The target is an ArsR family transcriptional regulator from Chloroflexota.

Target sequence: MPIYEYRQVNMRDLIKVFKALSDENRLRILNLLLLRECCVCEVVQVLGISQTRVSRSLSQLYDAGLLDRRSEGLWNIYTLSSHLTDDYRNLIVKAVEQALSNNPIAVNDRKQLAQSKRLCPSAAGIKAAQFNPANSSCS

Starting antibody Fv, with VH and VL each numbered sequentially: VH: QVQLVQSGAEVKKPGASVKVSCKAFGYTFTDYGMHWVRQAPGQGLEWVGWINPTYDVTKYAQKFQGRVTMTRDTSISTAYMELSRLRSDDTAVYYCARTGAPGNKKTLAVWGQGTMVTVSS VL: DIQMTQSPSSVSASVGDRVTIACRASQDIRDKLNWYQQRPGKAPQLLIYAADKLQSGVPSRFSGSGSGTDFTLTINSLQPEDFATYYCQQDYSYPLTFGGGTKLEIK

Structure prediction before any mutation:
Amino acid sequence: MPIYEYRQVNMRDLIKVFKALSDENRLRILNLLLLRECCVCEVVQVLGISQTRVSRSLSQLYDAGLLDRRSEGLWNIYTLSSHLTDDYRNLIVKAVEQALSNNPIAVNDRKQLAQSKRLCPSAAGIKAAQFNPANSSCS
Amino acid sequence: QVQLVQSGAEVKKPGASVKVSCKAFGYTFTDYGMHWVRQAPGQGLEWVGWINPTYDVTKYAQKFQGRVTMTRDTSISTAYMELSRLRSDDTAVYYCARTGAPGNKKTLAVWGQGTMVTVSS
Amino acid sequence: DIQMTQSPSSVSASVGDRVTIACRASQDIRDKLNWYQQRPGKAPQLLIYAADKLQSGVPSRFSGSGSGTDFTLTINSLQPEDFATYYCQQDYSYPLTFGGGTKLEIK
Repeated sequence: MPIYEYRQVNMRDLIKVFKALSDENRLRILNLLLLRECCVCEVVQVLGISQTRVSRSLSQLYDAGLLDRRSEGLWNIYTLSSHLTDDYRNLIVKAVEQALSNNPIAVNDRKQLAQSKRLCPSAAGIKAAQFNPANSSCS
Repeated sequence: QVQLVQSGAEVKKPGASVKVSCKAFGYTFTDYGMHWVRQAPGQGLEWVGWINPTYDVTKYAQKFQGRVTMTRDTSISTAYMELSRLRSDDTAVYYCARTGAPGNKKTLAVWGQGTMVTVSS
Repeated sequence: DIQMTQSPSSVSASVGDRVTIACRASQDIRDKLNWYQQRPGKAPQLLIYAADKLQSGVPSRFSGSGSGTDFTLTINSLQPEDFATYYCQQDYSYPLTFGGGTKLEIK
């Protein structure tokens, strides 16, 4: 008896999922979201690539149906989609998790996420040292 | 059969701590998130927090931050919630609840039987 | 935090009736709304997730609808075992929050 009851899926949707996961940065992002929800800024801190590239990568995973997103004050928050509860994509995500469990890049990324913090987006010209994230409210 | 079995009822004095356990059966413990929810007598449901048992990542409701600690022992498929500096308004049934499927972190599909914690002088 | 407001707080109905319970979120939560049944002395049980998706093993007389801020749980052809308290819960953002509950009493 299967663990999940699967909805029918067309071949094009399945291809879209695999295409979304056929990239190192997108695999690294999925790995982070397995731990917890993340804002764009936390993903930037871990991956070390531009915010524009992180946002595009998150959008590609979102468009494939793997993520949910929401706005929370000034942050865009991403999480694994709750629509995956009875969906074949849970099996695909689990396979990625297992494949990456001992991968050195993925292991280091998980450690780096533990050190990351939600940062207030910089206003134009405001330097990061002028924010006190421990006491600031960005909402 | 998927099942969560919680430790027995506790009676505590104000200022003490309590540690409630939740043992998982019938599934791979680390594949699913574990939430804790409480219900004061005659009242509704209140979320306490969550743990990702694979990565030992936690999130707590703000009112419990600094007083609650959620842990797990993956070798015995058991999650724990410890609440310190107890006061009378912490009297409640405490439930553990597992998420609905791998990758789903917020839907509470499987519930333990509950643990009554009574805080009285 | 997102407040969830349930109405009514209680309802009396007869076996066979159609009952509706409303839940309103203090902000747009899309379809991130779950429904739970709690029978007296028991733990809650998931009925509906993602606003309108029936959890496995739940009778088809239960249905959910709504999106955004306004949601409804409907029980068609009420049965004696449906005597319980019903809670909505948003899973859009942390902290997770529940409605105040609707107690369904059988006449």

Every structure here is a computed model, and every binding outcome is a prediction rather than a measurement.

Is VH G103F enhancing, neutral or detrimental for affinity?

Prediction: Strongly enhancing. Glycine at this CDR-H3 position has no stable contact, whereas phenylalanine packs against target L34, L80, N90, V93 and K94. The ring probably fills a largely nonpolar patch that glycine leaves uncovered. This mutant becomes the parent sequence, the design on which further mutations are made.

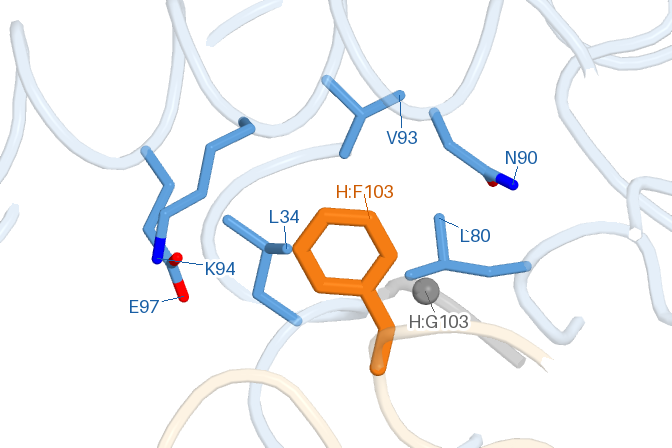
VH G103F near target L34, L80, N90, V93, K94 and E97, with the old side chain gray, the new one orange and the target blue. Here and below, any dashes link polar atoms that lie close in one sampled model; the text follows the consensus of the predictions, so the two can differ.

Does VL Y92R damage the interface?

Prediction: Yes, binding likely suffers badly. Like tyrosine, arginine at this CDR-L3 position rests against target R70 and keeps a backbone hydrogen bond to it, while VL D31 and K32 gain hydrogen bonds to target H83. These contacts do not explain the loss, though a positive charge beside R70 may be costly. The parent sequence keeps tyrosine.

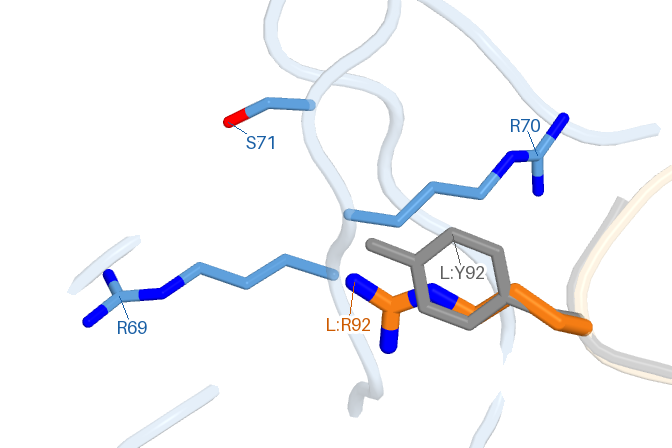
VL Y92R beside target R69, R70 and S71.

Is VL S93D an improvement on the parent sequence?

Prediction: No, a step backward. Serine lies against target R70, and aspartate keeps that contact while adding a salt bridge. However, its carboxylate also sits near target E37 and E72, and their repulsion may outweigh the new attraction. Serine stays.

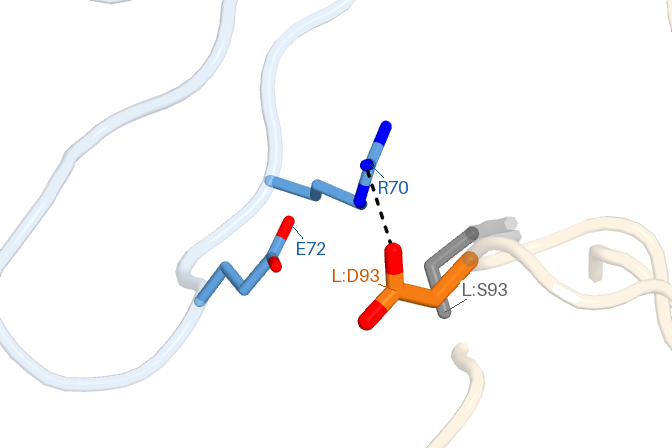
VL S93D with target R70 and E72.

How would you classify the effect of VL Y94R on affinity?

Prediction: Detrimental. This CDR-L3 tyrosine packs against target E37, and arginine replaces the packing with a salt bridge. Charged groups must shed water to pair up, so the bridge may be worth less than the ring contact it displaces. The mutation is dropped.

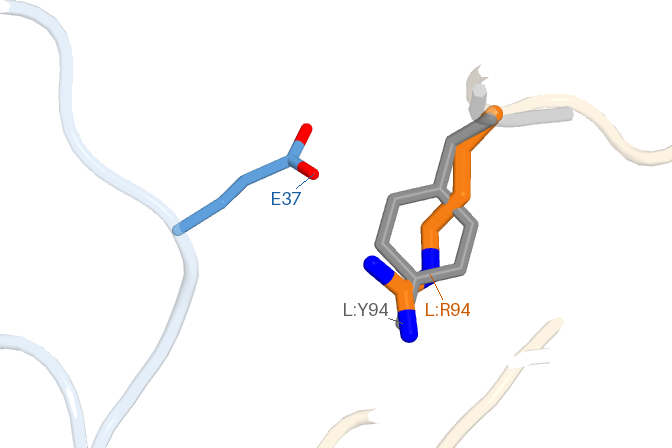
VL Y94R next to target E37.

Does VH T54K harm binding?

Prediction: No, it likely benefits binding. Threonine in CDR-H2 only grazes target E97, while the longer lysine lies along it and forms a salt bridge. Target K94 is nearby, but the new pairing appears to outweigh that like charge, and there is little existing contact to lose. VH K54 joins the parent sequence.

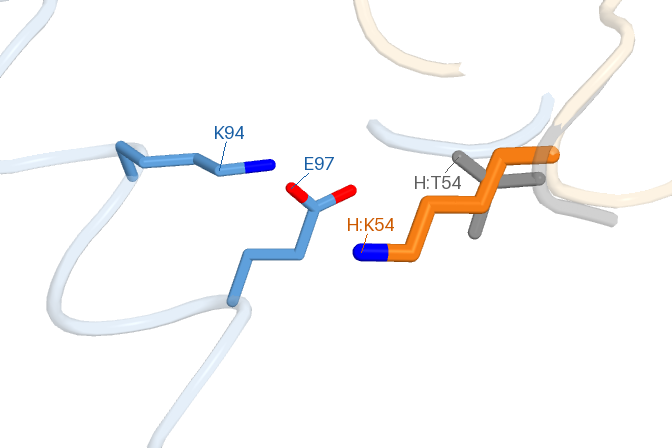
VH T54K with target K94 and E97.

Would VH F103G improve on this updated parent sequence?

Prediction: No, it is a setback. Returning to glycine removes the packing against target L34, L80, N90, V93 and K94. Neighboring VH N104 picks up target R36, and VH K105 reaches target L80 and the S81 backbone, but these contacts apparently cannot replace the ring. Phenylalanine stays.

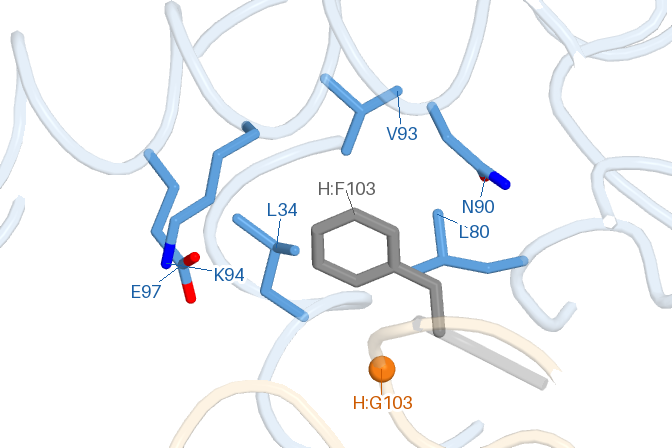
VH F103G with target L34, L80, N90, V93, K94 and E97.

Does VH K105M enhance affinity, reduce it or leave it alone?

Prediction: The effect is neutral. This CDR-H3 lysine hydrogen-bonds to the backbone of target L34, whereas methionine packs against target L34 and R36. VH P102, F103 and N104 also gain contacts with target N90, E97 and T85, respectively. Trading the lysine's bond for these interactions seems to come out even, and the parent sequence is unchanged.

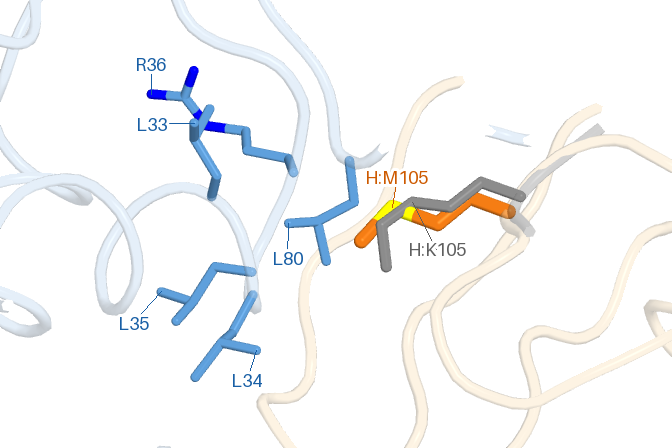
VH K105M near target L33 through R36 and L80.

Do VH N52D and Y55L, together with VL Y49W and Y92F, damage the interface?

Prediction: Yes, binding likely suffers severely. In the parent sequence, VH N52 hydrogen-bonds to the backbone of target L34 and L35, while VH Y55 packs against target L34, L35 and R110 and bonds to E97. VL Y92 engages target R70, and VL Y49 has no stable partner. The mutant cannot be placed reliably on the target, so its contacts are unknown. Disrupting the two CDR-H2 residues is a plausible cause, but no single mutation can be blamed, and none is kept.

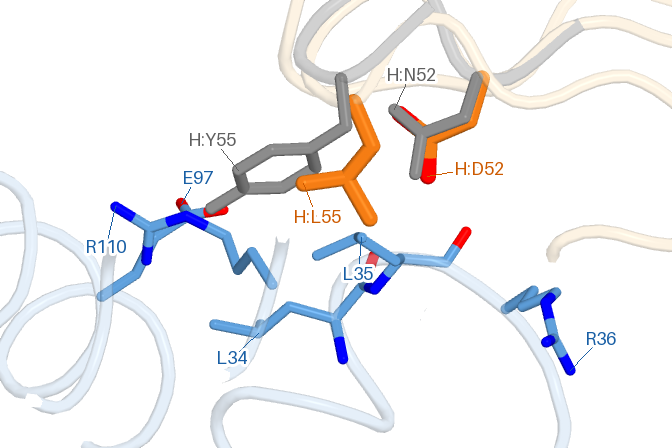
VH Y55L and N52D, overlaid on the parent's pose, with target L34, L35, R36, E97 and R110.

Is a mutant combining VH T99V, G100I, A101G and K105M an improvement?

Prediction: Yes, an improvement. Within CDR-H3, isoleucine 100 packs against target T85, which glycine only brushes, while position 101 gives up most of its own T85 contact. Position 99 has no lasting contact either way, and methionine 105 again swaps a backbone hydrogen bond for packing against target L34 and R36.

Elsewhere, VH F103 reaches target E97, VH N104 meets target S82, and VL D31 bonds to target H83. Since K105M alone is neutral, the gain probably depends on the changes at positions 99 to 101, with or without its help. All four mutations enter the parent sequence.

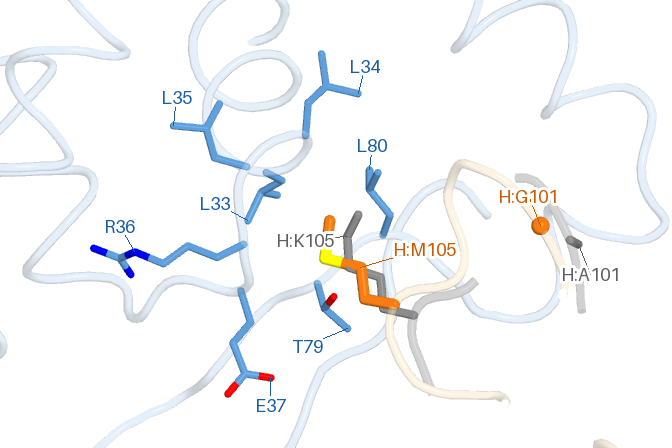
VH K105M and A101G with target L33 through E37, T79 and L80.

Taken together, are VH Y55W and M105D with VL R30G and Y49A enhancing, neutral or detrimental?

Prediction: Detrimental. Tryptophan retains target L35 and R110 but loses L34, and aspartate gives up methionine's packing to merely skim target T79. VL R30G removes a hydrogen bond to the target R69 backbone. VL Y49, a framework residue that now touches and bonds to target D86, loses both interactions as alanine, and VL K53 lets go of target H83 and D86. The cost may be spread across these losses, and the set is discarded.

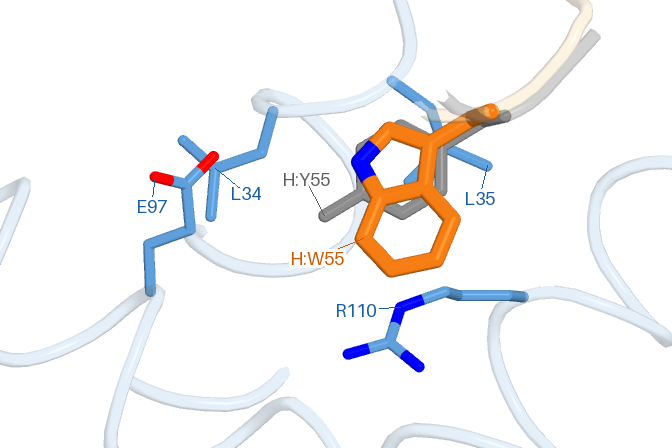
VH Y55W beside target L34, L35, E97 and R110.

Would combining VH G33N, D56G, F103L and K106R weaken the interface?

Prediction: Yes, binding likely suffers. VH positions 33 and 56 make no stable contact before or after, and arginine 106 preserves lysine's salt bridge to target E37. Leucine 103 covers much of the ring's patch and adds target L84, but loses L34 and E97. VH N52 also loses its bonds to the target backbone. Weaker engagement around target L34 may be responsible, though no mutation is isolated. The parent sequence stands.

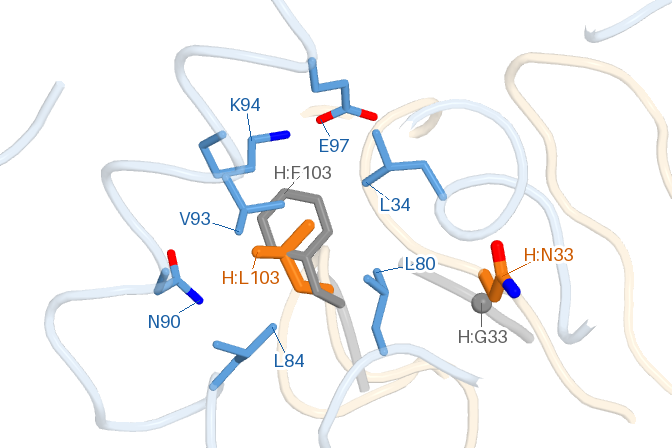
VH F103L and G33N with target L34, L80, L84, N90, V93, K94 and E97.

Do VH F103G and M105F plus VL Q55A and Y92R improve on the parent sequence?

Prediction: No, a step backward. Phenylalanine 105 keeps methionine's contacts and adds target L80, but glycine 103 abandons nearly all the packing at its site. VL R92 holds target R70 and bonds to the R69 backbone, a bond VL R30 loses, while VL position 55 remains without a steady partner. F103G and Y92R each fare poorly alone, making both likely contributors. Nothing carries forward.

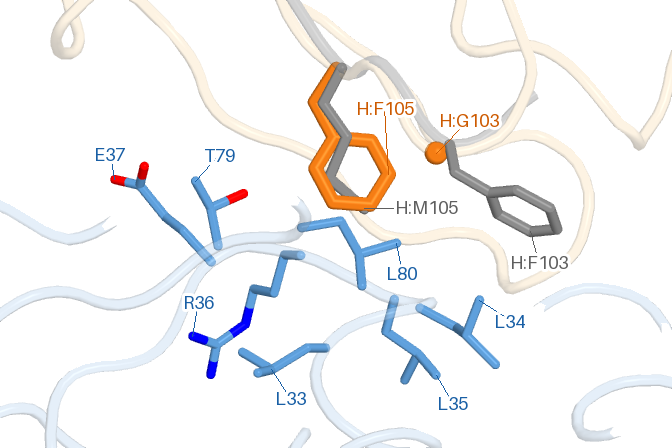
VH M105F and F103G near target L33 through E37, T79 and L80.

How would you classify VH Y55V and M105D combined with VL K32H and Y94W?

Prediction: Strongly detrimental. Valine keeps only target L35 of tyrosine's three partners, and aspartate loses methionine's packing. In CDR-L1, histidine gives up lysine's salt bridge to target D68 and hydrogen bond to S82, while VL W94 hydrogen-bonds to target E37 in place of packing. VH W50 and N52 lose contacts with target R36 and L34 as well. Losses on both chains probably add up, and the mutant is set aside.

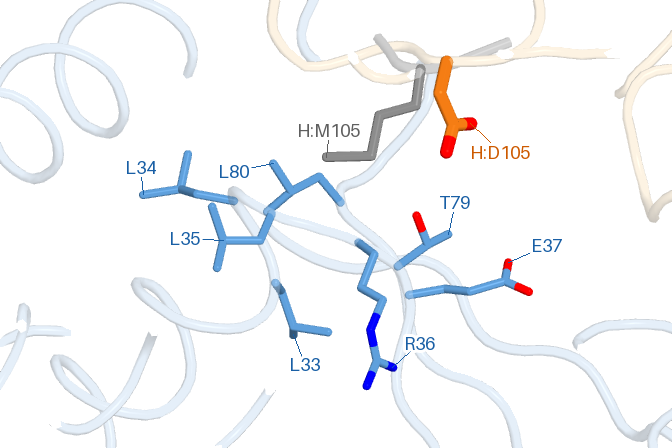
VH M105D with target L33 through E37, T79 and L80.

Does VH M105Q damage the interface?

Prediction: No, binding likely holds at about the same level. Methionine sits against target L34 and R36, whereas glutamine makes only glancing contact with L34. Together with the neutral lysine-to-methionine swap, this suggests that packing here contributes little and that several long, flexible side chains will serve. The parent sequence retains methionine.

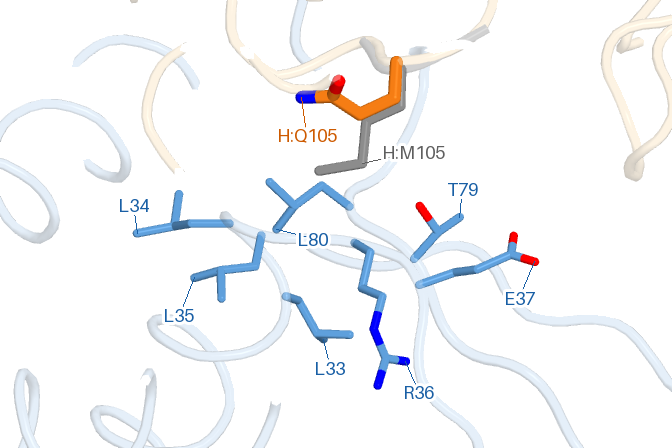
VH M105Q beside target L33 through E37, T79 and L80.

Is the mutant carrying VH F103P and M105F with VL K32R and Y92N an improvement?

Prediction: No, it falls behind. Proline holds none of the contacts of VH F103, and phenylalanine 105 leaves target L34 and R36 for S81, S82 and T85. VL R32 still bonds to target S82 but lacks the D68 salt bridge, despite keeping the charge. VL N92 preserves the backbone bond to target R70 without tyrosine's packing. Losing the two original rings may explain much of the decline, and the parent sequence is retained.

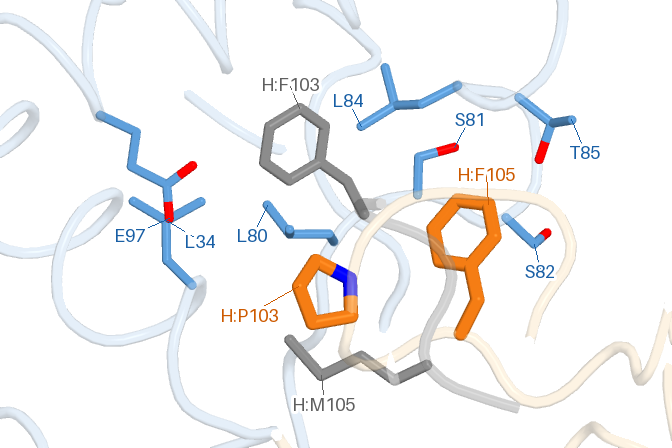
VH M105F and F103P with target L34, L80, S81, S82, L84, T85 and E97.

Is VH N104G enhancing, neutral or detrimental?

Prediction: Detrimental. Asparagine rests against target S82, while glycine only brushes target T79 and L80. The effect spreads along CDR-H3: VH I100 loses target T85, VH F103 loses target E97, and VH M105 trades target L34 for S82. Glycine's flexibility may loosen the loop shape that positions these neighbors. Asparagine stays.

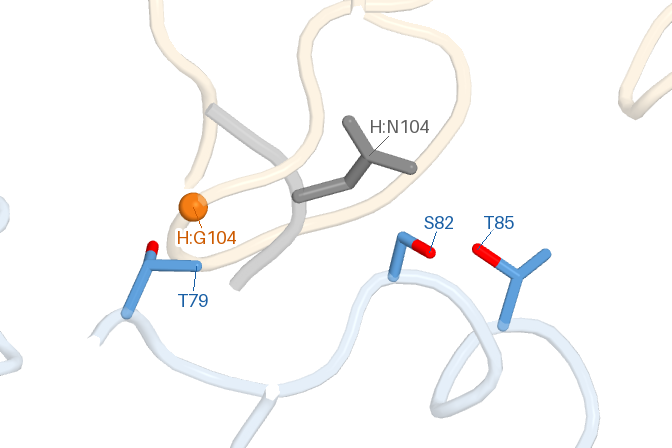
VH N104G near target T79, S82 and T85.

Do VH W50D and Y55E with VL Y49H and K53R harm binding?

Prediction: Yes, binding likely suffers greatly. Aspartate removes tryptophan's packing against target R36. Glutamate gains a salt bridge to target R110 but loses L34, and VH V57 slips off target L35. The VL changes look milder, since histidine keeps the hydrogen bond to target D86, though not the packing, and arginine keeps lysine's links to H83 and D86. Replacing two VH aromatics with acids is the likelier cause, although it is not tested separately. None of the four is kept.

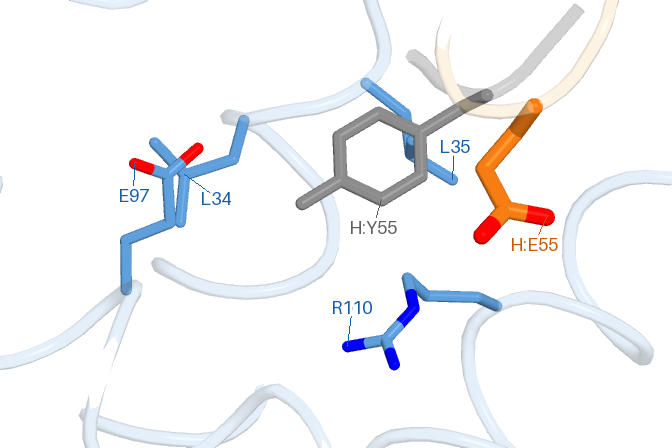
VH Y55E with target L34, L35, E97 and R110.

The best design overall carries VH T54K, T99V, G100I, A101G, G103F and K105M, with VL unchanged. It is predicted to bind far better than the starting Fv, and its interface is modeled with confidence.

Final sequence: VH: QVQLVQSGAEVKKPGASVKVSCKAFGYTFTDYGMHWVRQAPGQGLEWVGWINPKYDVTKYAQKFQGRVTMTRDTSISTAYMELSRLRSDDTAVYYCARVIGPFNMKTLAVWGQGTMVTVSS VL: DIQMTQSPSSVSASVGDRVTIACRASQDIRDKLNWYQQRPGKAPQLLIYAADKLQSGVPSRFSGSGSGTDFTLTINSLQPEDFATYYCQQDYSYPLTFGGGTKLEIK

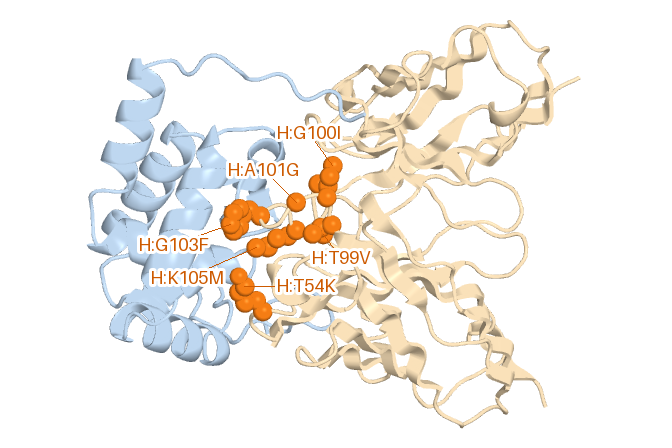
The final complex, with the target pale blue, the binder pale orange and side chains that differ from the start as orange spheres.

For this target, the predictions most clearly favor phenylalanine at VH 103, set against the patch around target L34, L80 and V93. Asparagine at VH 104 appears to support that loop, and valine, isoleucine and glycine at VH 99 to 101 are favored as a group alongside M105. VH 105 itself is forgiving, with lysine and glutamine each comparable to methionine. Lysine at VH 54 adds a useful salt bridge to target E97.

Around that center, the models favor tyrosines at VL 92 and 94, against target R70 and E37. They also favor keeping aromatic VH W50 and Y55 and hydrogen-bonding VH N52 along target L34 to R36, and VL K32 paired with target D68, although that evidence comes only from combined mutations.

The changes to avoid are glycine at VH 103 or 104, charged replacements for the contacting aromatics, and an acid at VL 93 near target E37 and E72. A new salt bridge does not ensure better predicted binding: here it pays off where it adds to a sparse contact and leaves the aromatic packing intact.